Designing a minibinder for an isoprenylcysteine carboxylmethyltransferase family protein

The target is an isoprenylcysteine carboxylmethyltransferase family protein from an Anaerolineae bacterium.

Target sequence: MIHKWIYGAGLAAVTTVRTYYAVNMPQPRQSDGDPTEKTLLFLQLLGMQILPLTYLFSNKLSFADYRMPRLLKAITTVLGAISFGGAAYLLHRSHADLGSNWRAELQEQPDQTLVTDGIYRVMRHPMYAAHWLWAIAQALLLPNWIAGPSFLVTFWPLYRHRVPREEAQMIATFGDDYRAYAEKVGRLI

Starting binder sequence: ADQYAPLIYQILLVITFIKYEKVKKKYKKGGGNKKLKKELKKLKKEMKIVLKKLIKAQIEFQLSYPL

In silico complex, binder last:
Amino acid sequence: MIHKWIYGAGLAAVTTVRTYYAVNMPQPRQSDGDPTEKTLLFLQLLGMQILPLTYLFSNKLSFADYRMPRLLKAITTVLGAISFGGAAYLLHRSHADLGSNWRAELQEQPDQTLVTDGIYRVMRHPMYAAHWLWAIAQALLLPNWIAGPSFLVTFWPLYRHRVPREEAQMIATFGDDYRAYAEKVGRLI
Amino acid sequence: ADQYAPLIYQILLVITFIKYEKVKKKYKKGGGNKKLKKELKKLKKEMKIVLKKLIKAQIEFQLSYPL
Repeated sequence: MIHKWIYGAGLAAVTTVRTYYAVNMPQPRQSDGDPTEKTLLFLQLLGMQILPLTYLFSNKLSFADYRMPRLLKAITTVLGAISFGGAAYLLHRSHADLGSNWRAELQEQPDQTLVTDGIYRVMRHPMYAAHWLWAIAQALLLPNWIAGPSFLVTFWPLYRHRVPREEAQMIATFGDDYRAYAEKVGRLI
Repeated sequence: ADQYAPLIYQILLVITFIKYEKVKKKYKKGGGNKKLKKELKKLKKEMKIVLKKLIKAQIEFQLSYPL
């Protein structure tokens, strides 16, 4: 039971961070309707929100529940809490350190600058790293063969689709400055 | 769009769940009181409505802010 409350607290934390930055930043334009991206975003929503919420607030996924020994359950609960806390932290830092340059979809602006300081000194994609930590936390905190791993499984293809496109856009905007940055700093580590 | 909606419906869902669990505990102690059974049905229906609203809000939010 405690592991479900920890999951709920973590979900509240990341939702609060996402809401705060959505309210306090310029409204990004909606995606242009790339059918592949729309499909991957729906799969992401399925794995990240629909399946774990269905698990928590219904019995529809109970056939896939699994048990763990008490010690292992305590370990995965602690590690899941740490992972979810790291997710909330990185989500916050990824927006805060990017400032006015943050966009859900990159748009050209005359004042846009390449940010390489703060958390971006450590990794190029801290927002995606936050989502990986969130997905890991979900798998550790929800002992269900569907609701646990669903975010990990559905995030992978979205990550593989989005990251090269975002880096291509950064190169189009910042040229050799971005290429030099990418040689020094890894995507997630 | 409504940037607060996911947060609002998450809070409402937790509140409704807590109410449901409190009434469920009373129902078990009271040996099946019919008034409490009716309240449980009401609260379960409310949780379904709030969950549907949360899912709809998350879809709209993700279309505007994919990550």

All structures and binding changes here are computed, not measured, and reflect how a prediction model rates each variant's interface.

1. What does I55S+Q58R do to the starting design? In the binder's second helix, Ile55 rests against the target's Ile50, and Gln58 hydrogen-bonds to the target's Gln49. Predicted affinity is lower, so the starting design remains the incumbent. The model cannot place this candidate with confidence, which leaves no new contacts to interpret and no way to separate the two mutations.

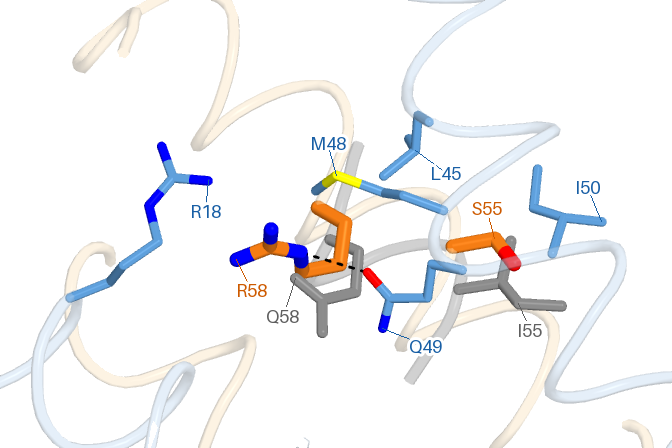
I55S+Q58R near the target's Gln49 and Ile50, with old side chains gray, new ones orange and target residues blue. These views use one predicted model apiece and draw its polar contacts as dashes; the text counts only contacts that most of the models share.

2. How does L13A fare, shortening a first-helix leucine that touches the target's Phe57? Predicted affinity is about the same, and the incumbent stays. Alanine still reaches Phe57, suggesting that leucine's extra bulk is dispensable.

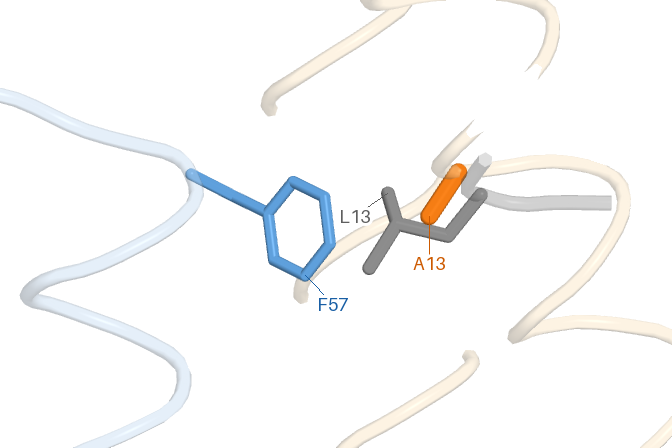
L13A beside the target's Phe57.

3. What comes of V14M, where the first-helix valine has no consistent contact with the target? The mutation is computed to be favorable and enters the incumbent. Methionine grazes the target's Trp5 and Gly8, while the binder's Gln62 gains a hydrogen bond to the target's Gln44. The longer, flexible side chain may begin to fill the space beside the glycine.

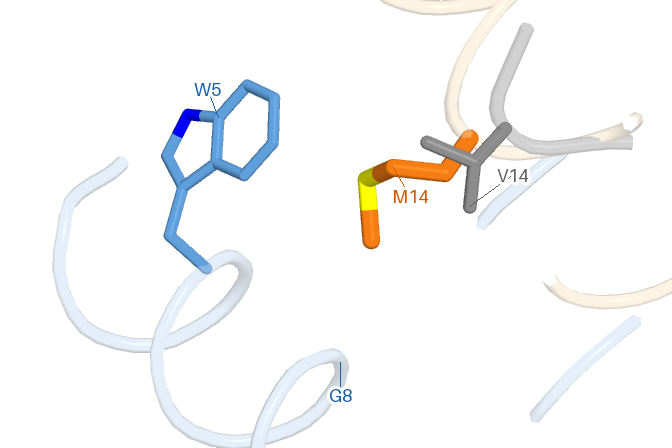
V14M with the target's Trp5 and Gly8.

4. Does L36Y matter, at a second-helix position with no lasting target contact? Predicted binding hardly moves, and Leu36 is kept. Tyrosine finds no steady partner either, probably because it lies too far from the interface.

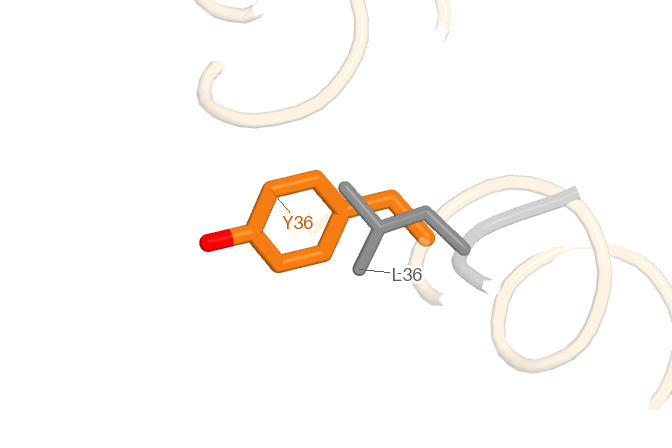
L36Y, with no target residue close enough to draw.

5. What happens with Q62E? Late in the second helix, Gln62 hydrogen-bonds to the target's Gln44 and the backbone of its Leu41. Predicted affinity is essentially unchanged, and the incumbent stands. Glutamate instead forms a salt bridge with the target's Arg18 and lies against Leu45 and Met48, while the binder's Gln58 loses its hydrogen bond to Gln49. The new charge pair may simply offset the lost bonds.

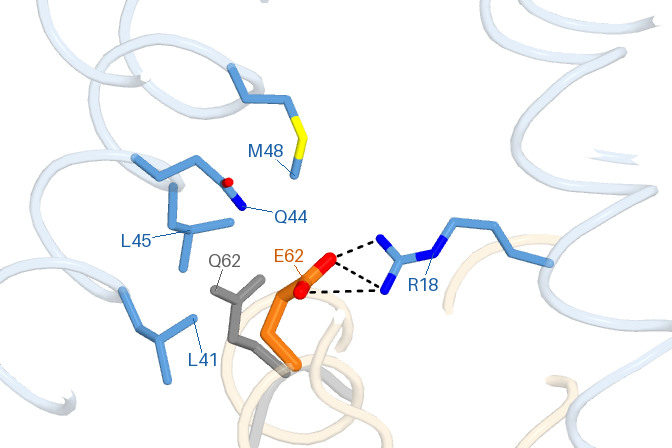
Q62E among the target's Arg18, Leu41, Gln44, Leu45 and Met48.

6. What about S64G, at the end of the second helix, where serine only brushes the target's Pro28? The result is computed to be unfavorable, so serine stays. Glycine lightly touches Pro28 and Arg29, and the binder's Leu51 loses contact with the target's Phe57. The local contacts explain little, though glycine's flexibility could loosen the helix end.

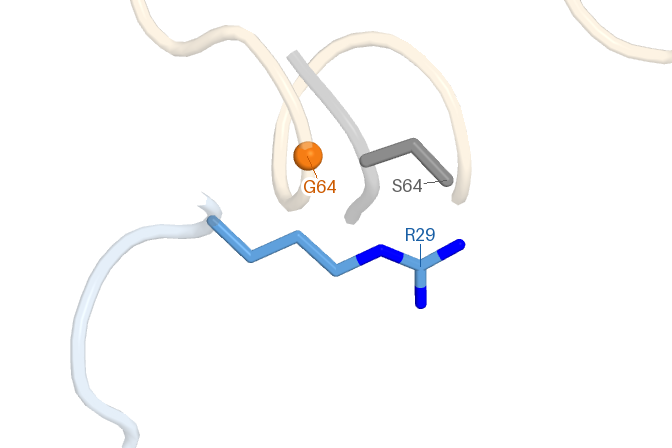
S64G near the target's Arg29.

7. How does Q62L compare, replacing the glutamine bonded to the target's Leu41 backbone and Gln44? Predicted affinity is lower, and the candidate is dropped. Leucine leans on Leu41 but cannot form those hydrogen bonds. The binder's Tyr65 gains a backbone hydrogen bond to the target's Arg18, while Leu51 parts from Phe57. Since glutamate is tolerated, position 62 seems to prefer a polar tip.

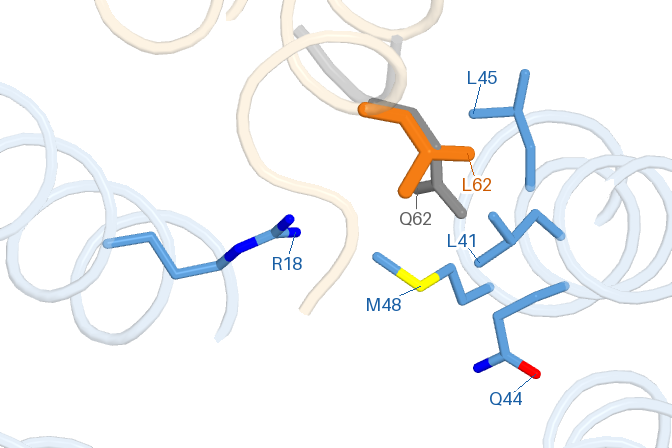
Q62L with the target's Leu41, Gln44 and Leu45.

8. What is the effect of F61W, enlarging a second-helix ring that lies against the target's Arg18 and Ala22? The mutation is computed to be roughly neutral, and Phe61 remains. Tryptophan keeps the same partners, and the binder's Pro66 adds a backbone hydrogen bond to the target's Arg162. Either aromatic ring apparently covers this surface adequately.

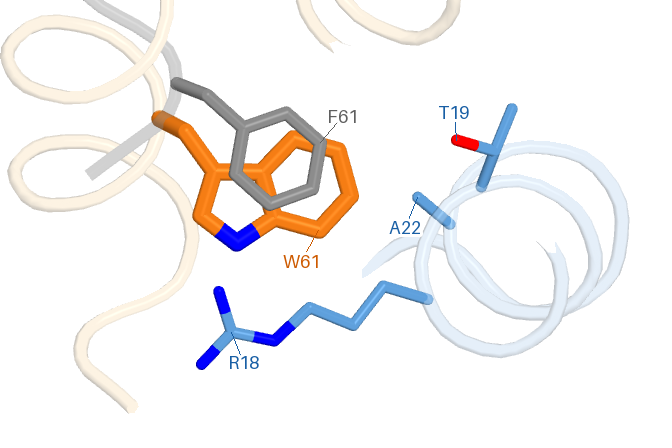
F61W against the target's Arg18, Thr19 and Ala22.

9. Where does K44R+L67T lead? Lys44, in the second helix, just reaches the target's Asn59, while the terminal Leu67 nestles among the target's Tyr128, His131, Phe155 and Leu158. The pair is computed to be unfavorable and is not adopted. Arg44 has no stable partner, and Thr67 touches only the target's Met127. Elsewhere, the Leu51–Phe57 contact and Gln62–Gln44 hydrogen bond disappear. Threonine may be too small and polar for this largely aromatic site, but neither mutation is tested alone.

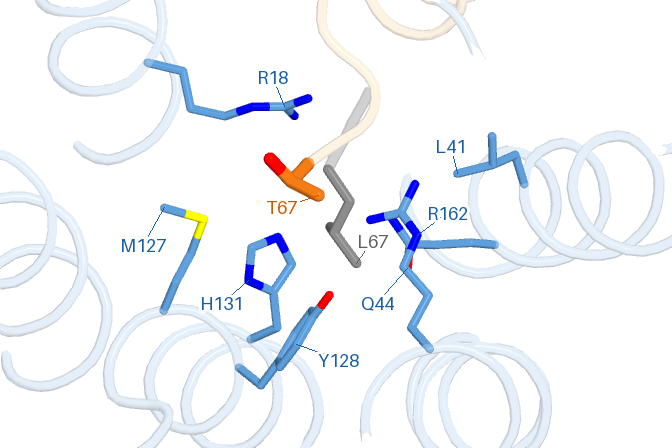
L67T with target residues including Met127, Tyr128 and His131.

10. What does L13A+K52A bring? Leu13 touches the target's Phe57, while Lys52, in the second helix, has no regular target contact. Predicted affinity is higher, and both mutations join Met14 in the incumbent. Ala13 still meets Phe57, and Ala52 has no steady partner. The binder's Met47 now reaches Phe57 and its Gln10 reaches the target's Ala12, although Gln62 releases Gln44. The helices may settle more snugly. L13A alone was neutral before Met14 arrived, and K52A is never isolated, so the credit stays with the pair.

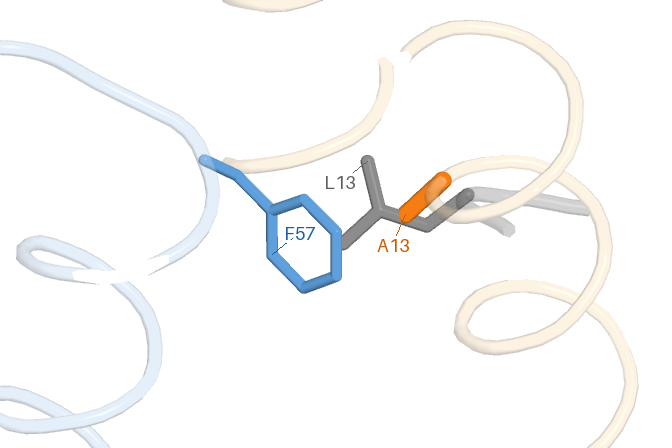
L13A next to the target's Phe57.

11. How does Q10L turn out? In the first helix, Gln10 hydrogen-bonds to the target's Thr15 and Gly8 backbone and touches Leu11 and Ala12. Predicted affinity is much higher, making this candidate the incumbent. Leucine fits against the target's Leu11, Ala12, Thr15 and Phe57, and the binder's Met14 now sits firmly on Gly8. This mostly nonpolar patch probably gains more from burying a hydrocarbon side chain than from glutamine's hydrogen bonds.

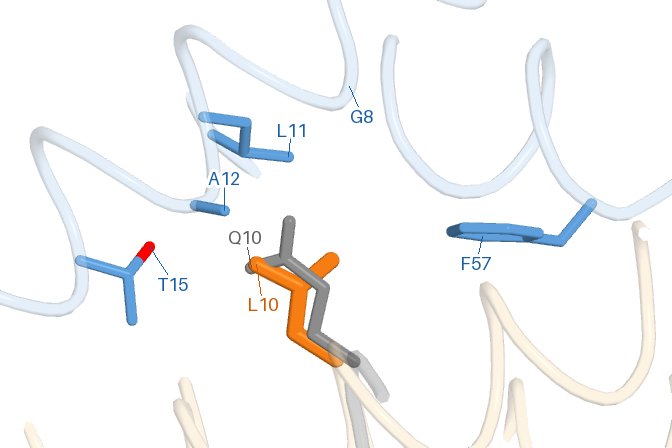
Q10L amid the target's Gly8, Leu11, Ala12, Thr15 and Phe57.

12. What follows from P6H+Q58Y? Pro6, early in the first helix, skims the target's Thr15, and Gln58 hydrogen-bonds to its Gln49. The combination is computed to be strongly unfavorable, and the incumbent holds. His6 hydrogen-bonds to the target's Thr19, and Tyr58 to Thr15, while also touching Gln49 and Leu53. However, the binder's Gln62 loses its bond to the Leu41 backbone, and Leu67 leaves Tyr128. The bulkier residues may shift the binder, though their separate effects are unknown.

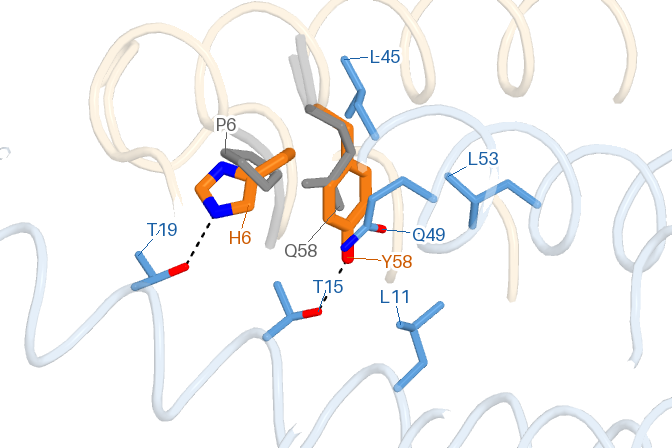
P6H+Q58Y near the target's Thr15, Thr19, Gln49 and Leu53.

13. And Q58M on its own, replacing the glutamine that pairs with the target's Gln49? Predicted affinity is lower, so Gln58 is retained. Methionine contacts the target's Gln49 and Leu53, but the hydrogen bond is gone. That amide pairing appears to be worth more than the added nonpolar contact.

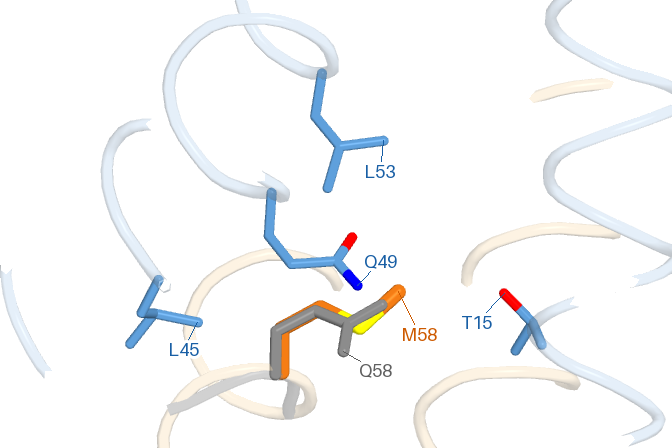
Q58M beside the target's Gln49 and Leu53.

14. What does L54Y change, where the second-helix leucine rests on the target's Leu53 and Phe57? Predicted affinity is far lower, and leucine stays. Tyrosine hydrogen-bonds to the target's Gln49 and keeps Leu53, but loses Phe57. The binder's Leu10 and Ala13 also lose Phe57, and Met14 leaves Gly8. The large ring probably disrupts the cluster that both helices form around Phe57.

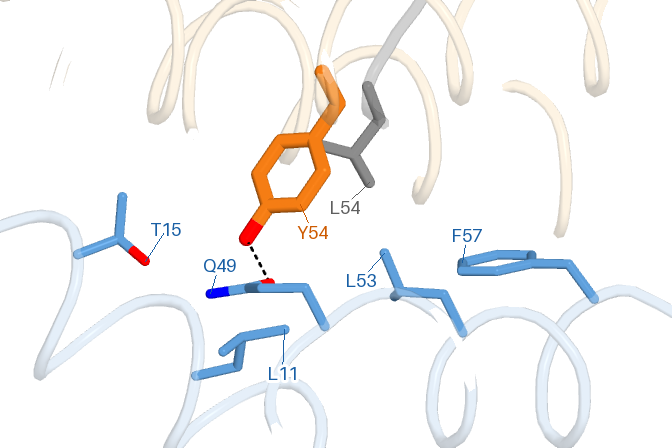
L54Y with the target's Gln49, Leu53 and Phe57.

15. How does L7V do, trimming a first-helix leucine that lies across the target's Thr15 and Thr16? It is computed to be highly unfavorable and is set aside. Valine touches Thr15 and Thr19 but no longer Thr16. Its shorter reach and weaker helix preference may both contribute, though this modest contact change does not fully explain so large a drop.

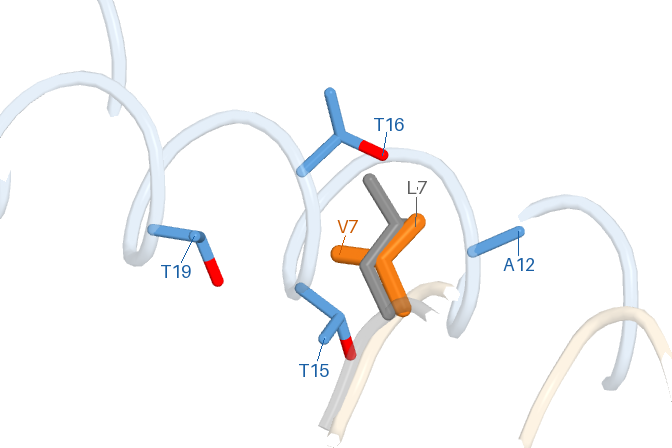
L7V near the target's Thr15, Thr16 and Thr19.

The best design overall is candidate 11, carrying Q10L+L13A+V14M+K52A, with a confidently modelled interface and much higher predicted affinity than the start.

Final binder sequence: ADQYAPLIYLILAMITFIKYEKVKKKYKKGGGNKKLKKELKKLKKEMKIVLAKLIKAQIEFQLSYPL

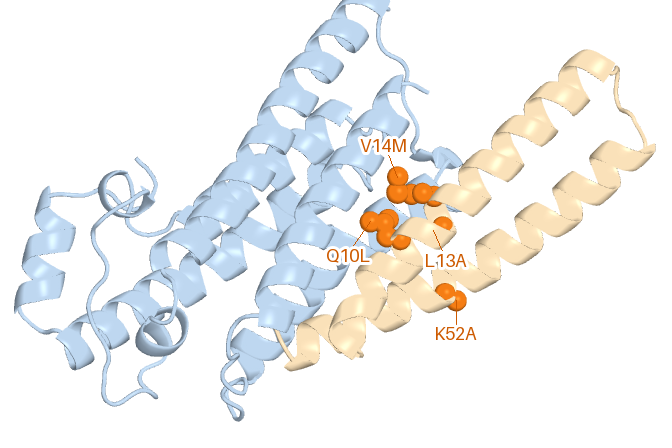
The final complex, with the target pale blue, the binder pale orange and side chains that differ from the start as orange spheres.

The predictions favor a closely fitted nonpolar surface against the target's first helix and Phe57. On the binder, that means leucine at 7 across Thr15 and Thr16, leucine at 10 beside Leu11 and Ala12, methionine at 14 over Gly8, and leucine at 54 against Leu53 and Phe57. Alanines at 13 and 52 are favored together. The binder's Phe17, Met47 and Leu51 also surround Phe57, although they are never varied.

Farther along, the predictions favor glutamine at 58 facing the target's Gln49, and a polar glutamine or glutamate at 62. Either phenylalanine or tryptophan suits 61, and leucine at 67 appears worth keeping near the target's Tyr128 and His131. They disfavor valine at 7, tyrosine at 54, methionine at 58, leucine at 62 and glycine at 64. Against this target, an added hydrogen bond seems a poor trade when it disturbs the surrounding packing.